Q: The target is an acyl dehydratase from Actinomycetes, possibly just one domain of it: MRTFASLDEVKAAKGEELGVTDWHLVTQEQVNLFADATEDHQWIHVDLDRAAKGPFGGPVAHGYLTLSMLAKFSGQLWTVGGLSMAVNYGLNKVRFPQPVLVGKRIRARGQLADVAENKMGLQVTVLITVEIEGEDKPGCVAESLALLVPQSG

The starting design is a 90-residue minibinder: WNAAEIEAYVRSMVESMLPELSEAEVDEEMASVAVQRALRRVSRKVEEEGLGDANRADMYRVVSEILLEEFAAQGEAGAPFAQAIRDLHW

The two are predicted to dock like this:
């Protein structure tokens, strides 16, 4: 985790690595809950016997589940002091290079890819790479946008 | 990946899609021809591009693309198989 005391420190860190999160185990229970919540029960996610014989050798997480984990991972990558608020401003490009098998561990690696000033504060682009334990290719690559609003005074 | 592993993988992938098809949609003779053509193309591509140590995701992309083309080439008989492949996305 990187800890920044101020927005000035964030600006100075443009281009730097934020580090990596703890490992997160992807369980069938988690995938089933996500399938229920999103109404996406495609057999590659939830039909264990069929998925075991299928193209990935087992059930896989939805790409969107992996992306949704950024909500957890962001809090493990960095914090910034001196804010009145931090706004989840959205995403730019997102890619899903390969599926994540149930039973694998994932973690996020962050890079502070861009910092842009505006009248509200700083708009920050964090390049997040969701790594899969034991794999060279990530499960998700996302440009995450945050708007950091300073405290007055 | 060796030839036997590639063949088992291709056949297992096609077999895993059969529940998406009705009995009338399964033309076993057409599927056998398409699979045989796909196996030759996959083997050639693996050798030519040095994919012997490819991970499963990369192998999936190569195999699914070739199977899609071979089933599509079979016209109406191949269309259900091609659609089952297109419907896979995570």
């Amino acid at each position: 985790m990187r800890t920044f005391a101020s927005l000035d420190e964030v600006k100075a860190a443009k281009g730097e690595e934020l580090g990596v999160t703890d490992w997160h185990l992807v369980t069938q229970e988690q995938v089933n809950l996500f399938a229920d919540a999103t109404e996406d029960h495609q057999w590659i996610h939830v039909d264990l016997d069929r998925a075991a014989k299928g193209p990935f050798g087992g059930p896989v997480a939805h790409g969107y589940l992996t992306l949704s984990m950024l909500a957890k991972f962001s809090g493990q990558l960095w914090t910034v002091g001196g804010l009145s608020m931090a706004v989840n401003y959205g995403l730019n490009k997102v890619r899903f290079p390969q599926p994540v098998l149930v039973g694998k561990r994932i973690r996020a690696r962050g890079q502070l890819a861009d910092v842009a000033e505006n009248k509200m504060g700083l708009q920050v682009t964090v390049l997040i790479t969701v790594e899969i334990e034991g794999e060279d290719k990530p499960g998700c690559v996302a440009e995450s946008l945050a708007l950091l609003v300073p405290q007055s005074g | 990946w060796n030839a036997a592993e590639i063949e088992a993988y291709v056949r297992s992938m096609v077999e895993s899609m059969l529940p998406e098809l009705s009995e009338a949609e399964v033309d076993e003779e057409m599927a056998s021809v398409a699979v045989q053509r796909a196996l030759r193309r996959v083997s050639r591509k693996v050798e030519e591009e040095g994919l012997g140590d490819a991970n499963r995701a990369d192998m999936y992309r190569v195999v699914s693309e070739i199977l899609l083309e071979e089933f599509a080439a079979q016209g109406e008989a191949g269309a259900p198989f091609a659609q089952a492949i297109r419907d896979l996305h995570w």

Where do they meet?

A: All structures and outcomes here are predicted, and none is measured. The site includes the target's Trp43, Arg50 and Lys53 in helices, and its Pro55, Phe56, Pro97 to Pro99 and Lys137 in loops. The binder reaches them mainly through its first and fourth helices and its tail.

Q: What does phenylalanine in place of Met17 do?

A: Predicted binding is essentially unchanged, so the starting design remains the incumbent, the best so far. In the first helix, methionine only grazes the target's Arg50. The ring rests against target Trp43, and binder Leu88 picks up target Ile44, without a clear benefit.

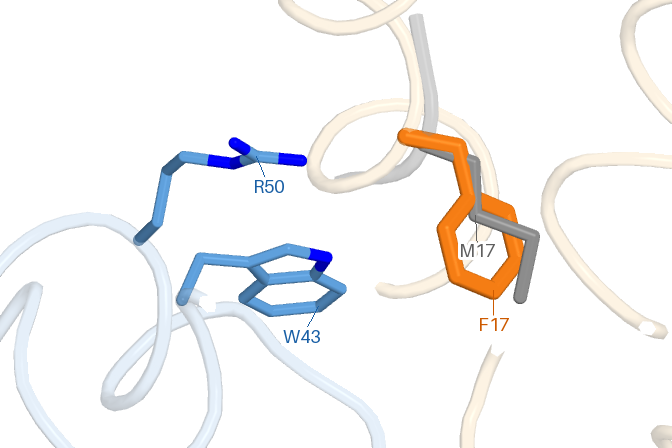
Phenylalanine (new, orange) in place of Met17 (old, gray), with target Trp43 and Arg50 (blue). Dashes in these pictures mark polar contacts in a single prediction; the text counts only contacts that most of the models share.

Q: What about glutamine in place of Asn55, proline in place of Arg56, asparagine in place of Arg61 and tyrosine in place of Leu88?

A: This candidate scores far below the incumbent and has no reliable placement. Binder Asn55 had only glancing contacts, but Arg56, Arg61 and Leu88 engaged the target's Phe56, Pro97 and Trp43, respectively. Any of those substitutions could contribute.

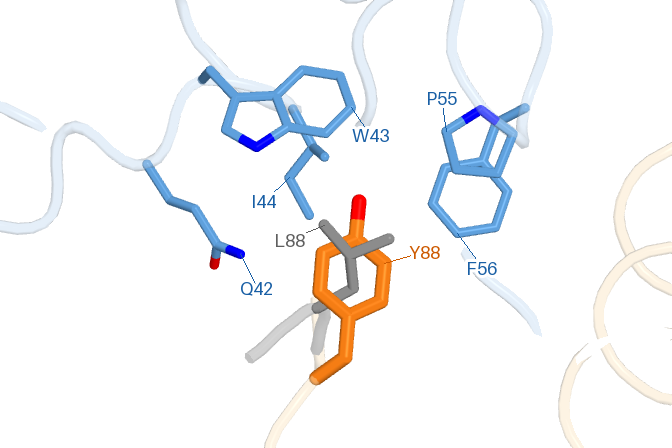
Tyrosine in place of Leu88, with target residues including Trp43 and Ile44.

Q: And tryptophan in place of Ser16?

A: It ranks about level and is not kept. Serine lies against target Trp43, while tryptophan also covers target Lys53, Gly54 and Pro55. Other contacts appear too, but the binder's Ser12, Met13 and Glu20 give some up, so gains and losses may cancel.

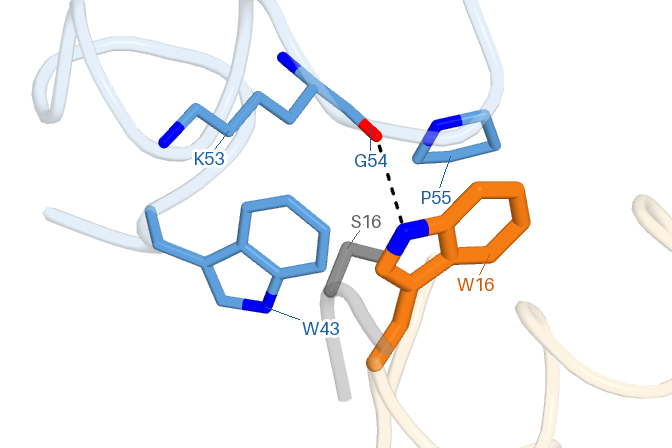
Tryptophan in place of Ser16, with target Trp43, Lys53, Gly54 and Pro55.

Q: How does methionine in place of Tyr60 fare?

A: It is predicted to weaken binding greatly. The tyrosine projects from the fourth helix onto the target's Pro55 and Phe56, and with methionine no convincing complex emerges. Aromatic faces stack well against proline and phenylalanine, which suggests that a flexible hydrophobic chain is not enough here.

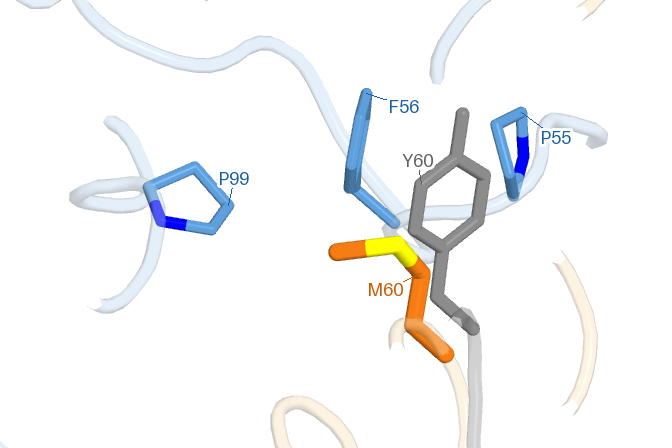
Methionine in place of Tyr60, with target Pro55, Phe56 and Pro99.

Q: Suppose there is arginine in place of Met13, tryptophan in place of Glu20, glycine in place of Ala57 and leucine in place of Trp90?

A: Predicted binding is sharply reduced, and the binder's position becomes uncertain. The original residues touched the target's Pro55, Arg50, Gln98, Phe56 and Pro99 between them. A charge in a nonpolar contact, a helix-loosening glycine and a lost ring are all plausible causes, but none is isolated.

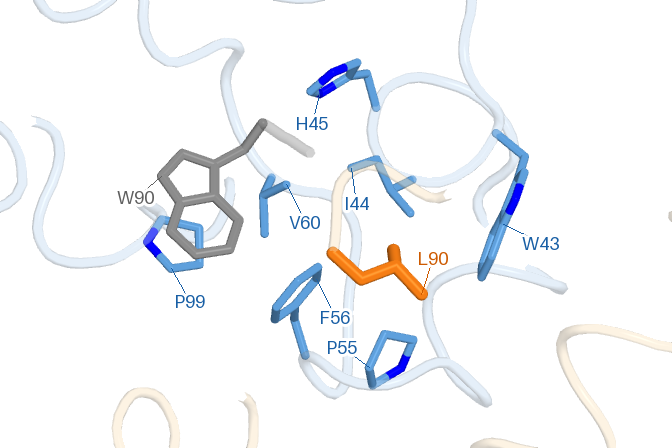
Leucine in place of Trp90, overlaid on the earlier pose, with target residues including Phe56 and Pro99.

Q: What happens with aspartate in place of Ser12?

A: The substitution is predicted to be harmless, though the incumbent stays. Serine hydrogen-bonds to the backbone of target Lys53, whereas aspartate hardly reaches that residue. The bond therefore seems dispensable.

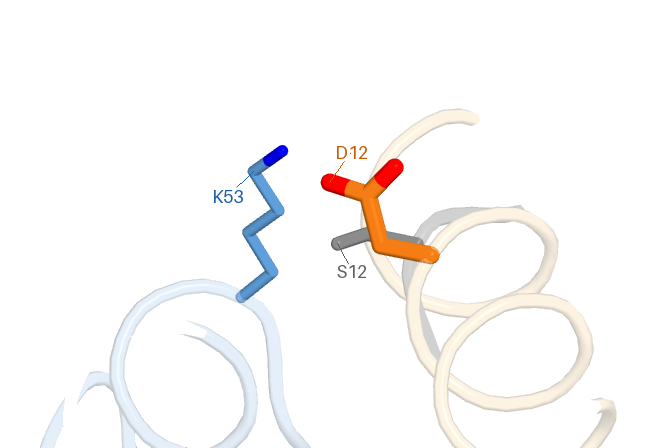
Aspartate in place of Ser12, with target Lys53.

Q: And leucine in place of Arg61?

A: That ranks worse. In the fourth helix, the arginine sits near the like charge of target Lys137, but also hydrogen-bonds to the backbone of target Pro97. Leucine makes no lasting contact. Losing the bond apparently outweighs both the relief from repulsion and a new bond from binder Trp90 to the backbone of target Phe96.

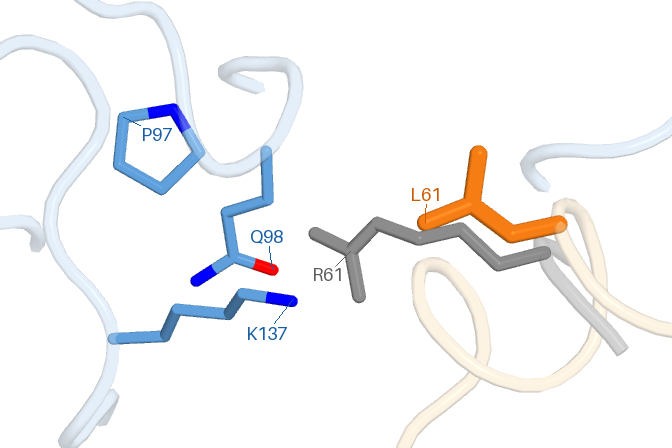
Leucine in place of Arg61, with target Pro97, Gln98 and Lys137.

Q: What about aspartate in place of both Met17 and Glu20, glutamate in place of Asp58 and leucine in place of Trp90?

A: The combination is predicted to be very harmful, leaving no dependable arrangement to inspect. It alters the reach of the acids that paired with target Arg50 and Lys137, adds a charge to the first helix and removes the tail's tryptophan. Their separate effects are unknown.

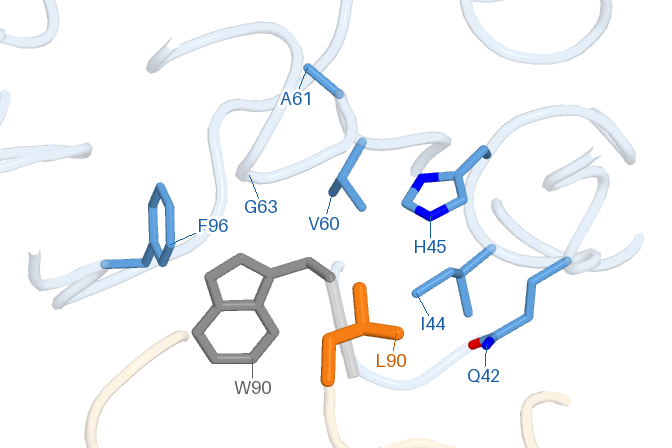
Leucine in place of Trp90, superimposed on the earlier pose, with target residues including Ile44, His45 and Phe96.

Q: How does aspartate in place of Arg56 compare?

A: It scores far below the incumbent. Arginine lies against the target's Phe56, and the aspartate candidate cannot be placed with confidence. A long, positive side chain suits an aromatic face, and a short, negative one probably cannot stand in for it.

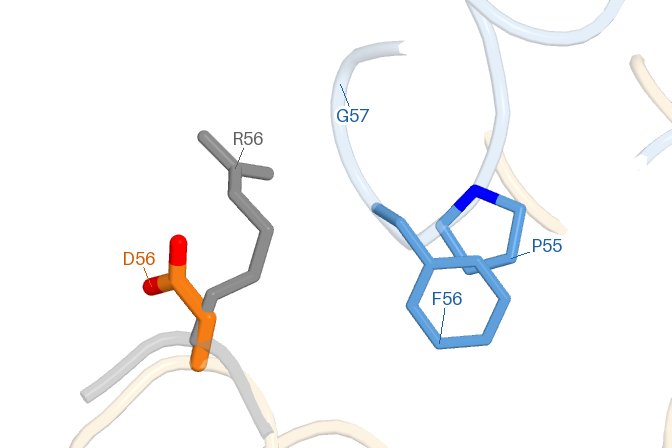
Aspartate in place of Arg56, with target Pro55, Phe56 and Gly57.

Q: What does arginine in place of Glu7 do?

A: Predicted binding is improved, making this the new incumbent. Neither side chain at this first-helix position keeps contact with the target. Elsewhere, binder Ser16, Met17 and Asn55 gain contacts with target Lys53, Trp43 and Gln98, respectively, while binder Ser12 loses its hydrogen bond and Glu20 its salt bridge. The effect looks indirect, and its cause is unclear.

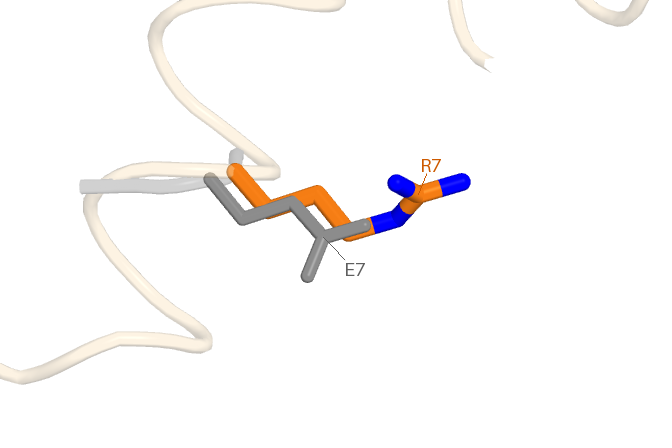
Arginine in place of Glu7, with no target residue close enough to draw.

Q: And tyrosine in place of Phe71?

A: It ranks better and is carried forward alongside Arg7. This fourth-helix position is off the interface with either ring. Binder Ser12 regains its bond to target Lys53, and the backbone of binder Met17 bonds to target Arg50, but the contacts do not show how the added hydroxyl helps.

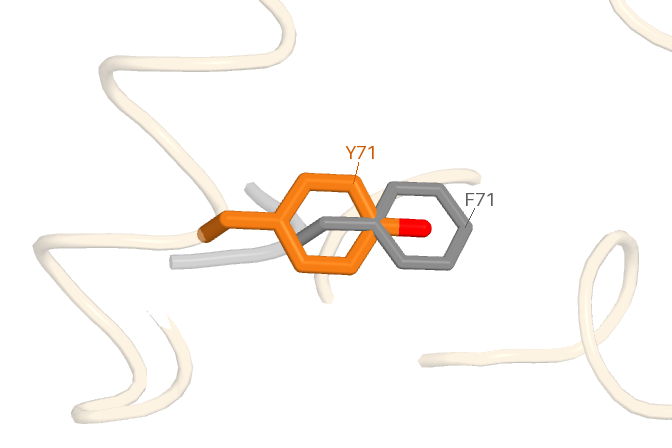
Tyrosine in place of Phe71, with no target residue in drawing range.

Q: What about serine in place of Trp90?

A: It is predicted to weaken binding and is dropped. The terminal tryptophan spans the target's Phe56, Gln98 and Pro99, while serine holds on to none of them, presumably being too small. The backbone bond from binder His89 to target Gln42 also disappears.

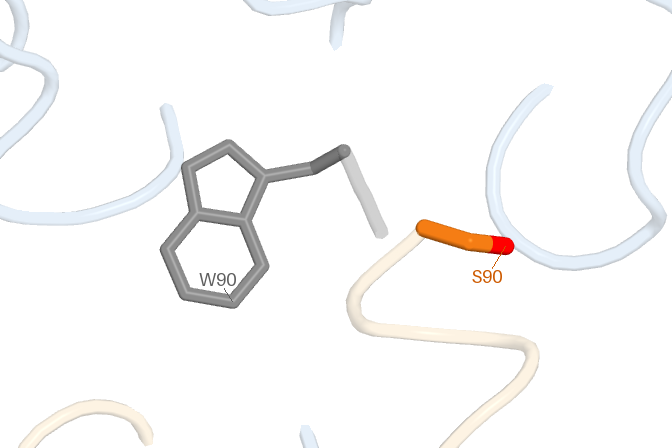
Serine in place of Trp90, with the old binder overlaid on the new pose and no target residue near enough to draw.

Q: Suppose there is phenylalanine in place of Met17, glutamate in place of Ala24, tryptophan in place of Tyr60 and isoleucine in place of Val62?

A: This candidate scores above the incumbent and replaces it, with all four substitutions kept. Binder Phe17 retains methionine's contacts with target Trp43 and Pro55, though the backbone bond to target Arg50 goes. Binder Trp60 offers a broader ring to target Pro55 and Phe56, and binder Met13 now meets target Gly54 and Pro55. The binder's Glu24 and Ile62 stay clear of the target. Fuller packing around the proline may explain the gain, but no single substitution can be credited.

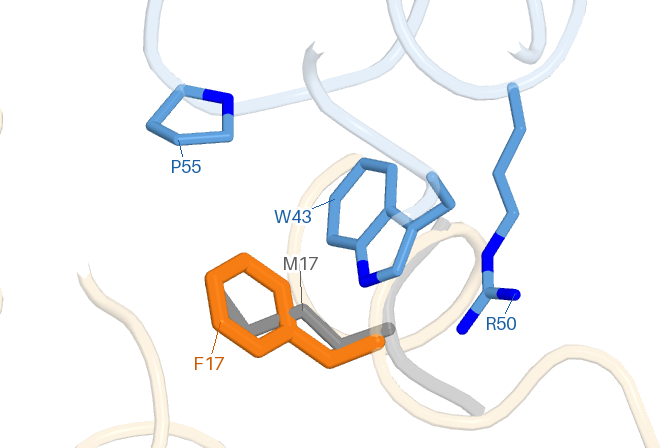
Phenylalanine in place of Met17, with target Trp43, Arg50 and Pro55.

Q: How does lysine in place of Phe17 fare?

A: Predicted binding is greatly reduced, with no trustworthy fit to the target. The ring lay against target Trp43 and Pro55. Lysine would bring a charge to that nonpolar patch, near the target's positive Arg50, which is a likely mismatch.

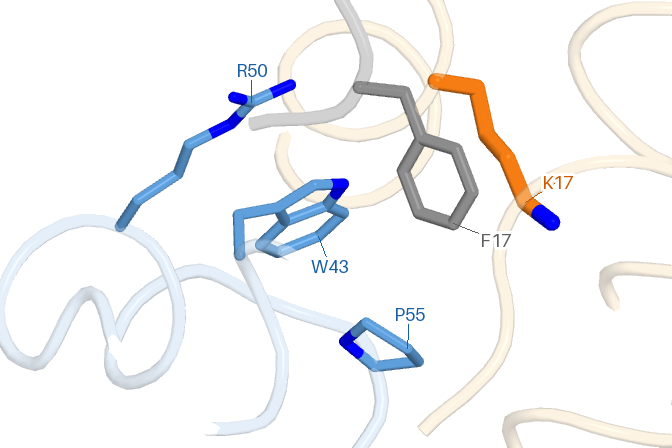
Lysine in place of Phe17, overlaid on the earlier pose, with target Trp43, Arg50 and Pro55.

Q: And proline in place of Ser16?

A: It ranks far worse, and the complex is no longer well defined. Serine touched target Trp43 and Lys53 while its backbone bonded to target Arg50. Since tryptophan was tolerated earlier, bulk is an unlikely cause. Proline lacks a backbone amide hydrogen and probably distorts the first helix.

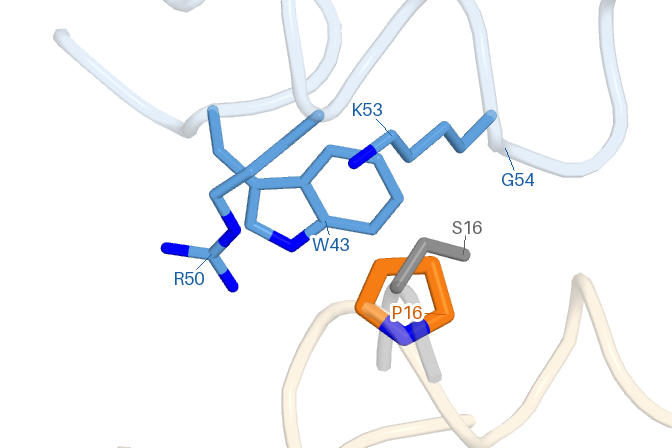
Proline in place of Ser16, with target Trp43, Arg50, Lys53 and Gly54.

Q: What about glutamate in place of Arg7, methionine in place of Phe17, alanine in place of Glu24 and phenylalanine in place of Tyr71?

A: Together these reversions are predicted to be very harmful. Methionine fails to keep the ring's contacts with target Trp43 and Pro55, and the other three positions remain off the interface. Contacts with target Gly54, Lys53 and Glu135 are also lost, although binder Glu20 recovers its salt bridge to target Arg50. The binder's Trp60 and Ile62 thus seem unable to sustain the gains alone.

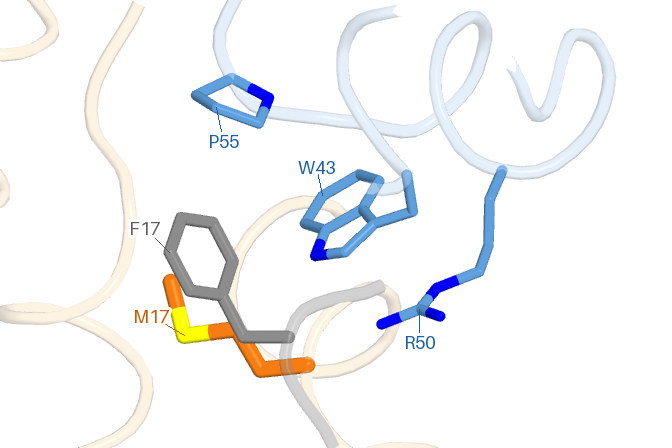
Methionine in place of Phe17, with target Trp43, Arg50 and Pro55.

Q: What happens with aspartate in place of Ser16?

A: It scores far below the incumbent and yields no credible docking. The target's nearby Arg50 and Lys53 might seem to welcome an acid, but serine also sits against target Trp43. The cost may come from partly burying a charge, or from aspartate's poor fit within helices.

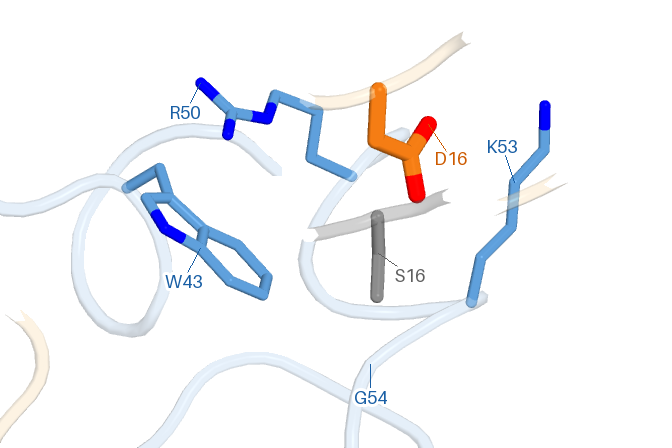
Aspartate in place of Ser16, with target Trp43, Arg50, Lys53 and Gly54.

Q: And valine in place of Met13?

A: Predicted binding is about the same, so methionine stays. Valine keeps the contact with target Pro55 but not with Gly54, suggesting that the extra reach matters little.

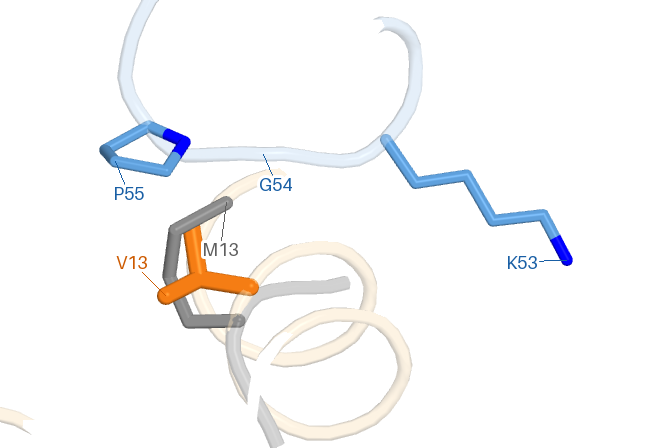
Valine in place of Met13, with target Lys53, Gly54 and Pro55.

Q: Which design comes out best overall?

A: The one carrying Arg7, Phe17, Glu24, Trp60, Ile62 and Tyr71, which ranks far better than the start and has a confidently predicted interface: WNAAEIRAYVRSMVESFLPELSEEEVDEEMASVAVQRALRRVSRKVEEEGLGDANRADMWRIVSEILLEEYAAQGEAGAPFAQAIRDLHW

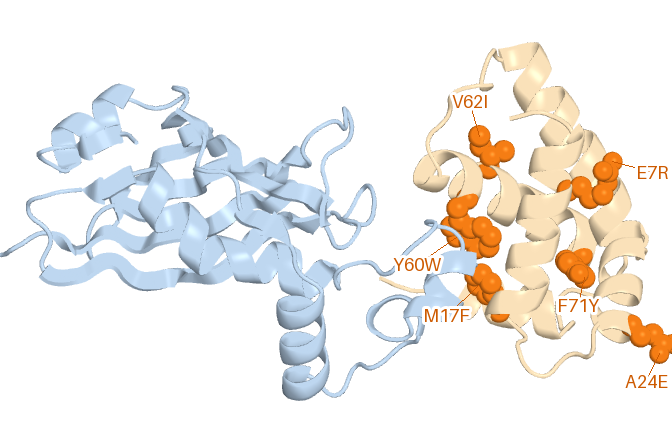
The whole final complex, with the target pale blue, the binder pale orange and side chains that differ from the start as orange spheres.

Q: So what does this target want from a binder?

A: The predictions favor broad, largely aromatic packing over the target's Trp43, Pro55, Phe56 and Pro99. On the binder, that means tyrosine or tryptophan at position 60, tryptophan at 90, and phenylalanine or methionine at 17. The binder's Tyr9 and Leu88 add to this surface, though neither is varied alone.

They also favor binder Arg56 against target Phe56, and arginine over leucine at binder position 61, although its bond to target Pro97 is absent from the final model. Binder Asp58 keeps its salt bridge to target Lys137. The binder's positions 12 and 13 allow some variation, and its Arg7 and Tyr71 are predicted to help from outside the interface.

The predictions argue against giving up the binder's rings at 60 or 90, and against aspartate at 56, lysine at 17, and proline or aspartate at 16, where serine suffices.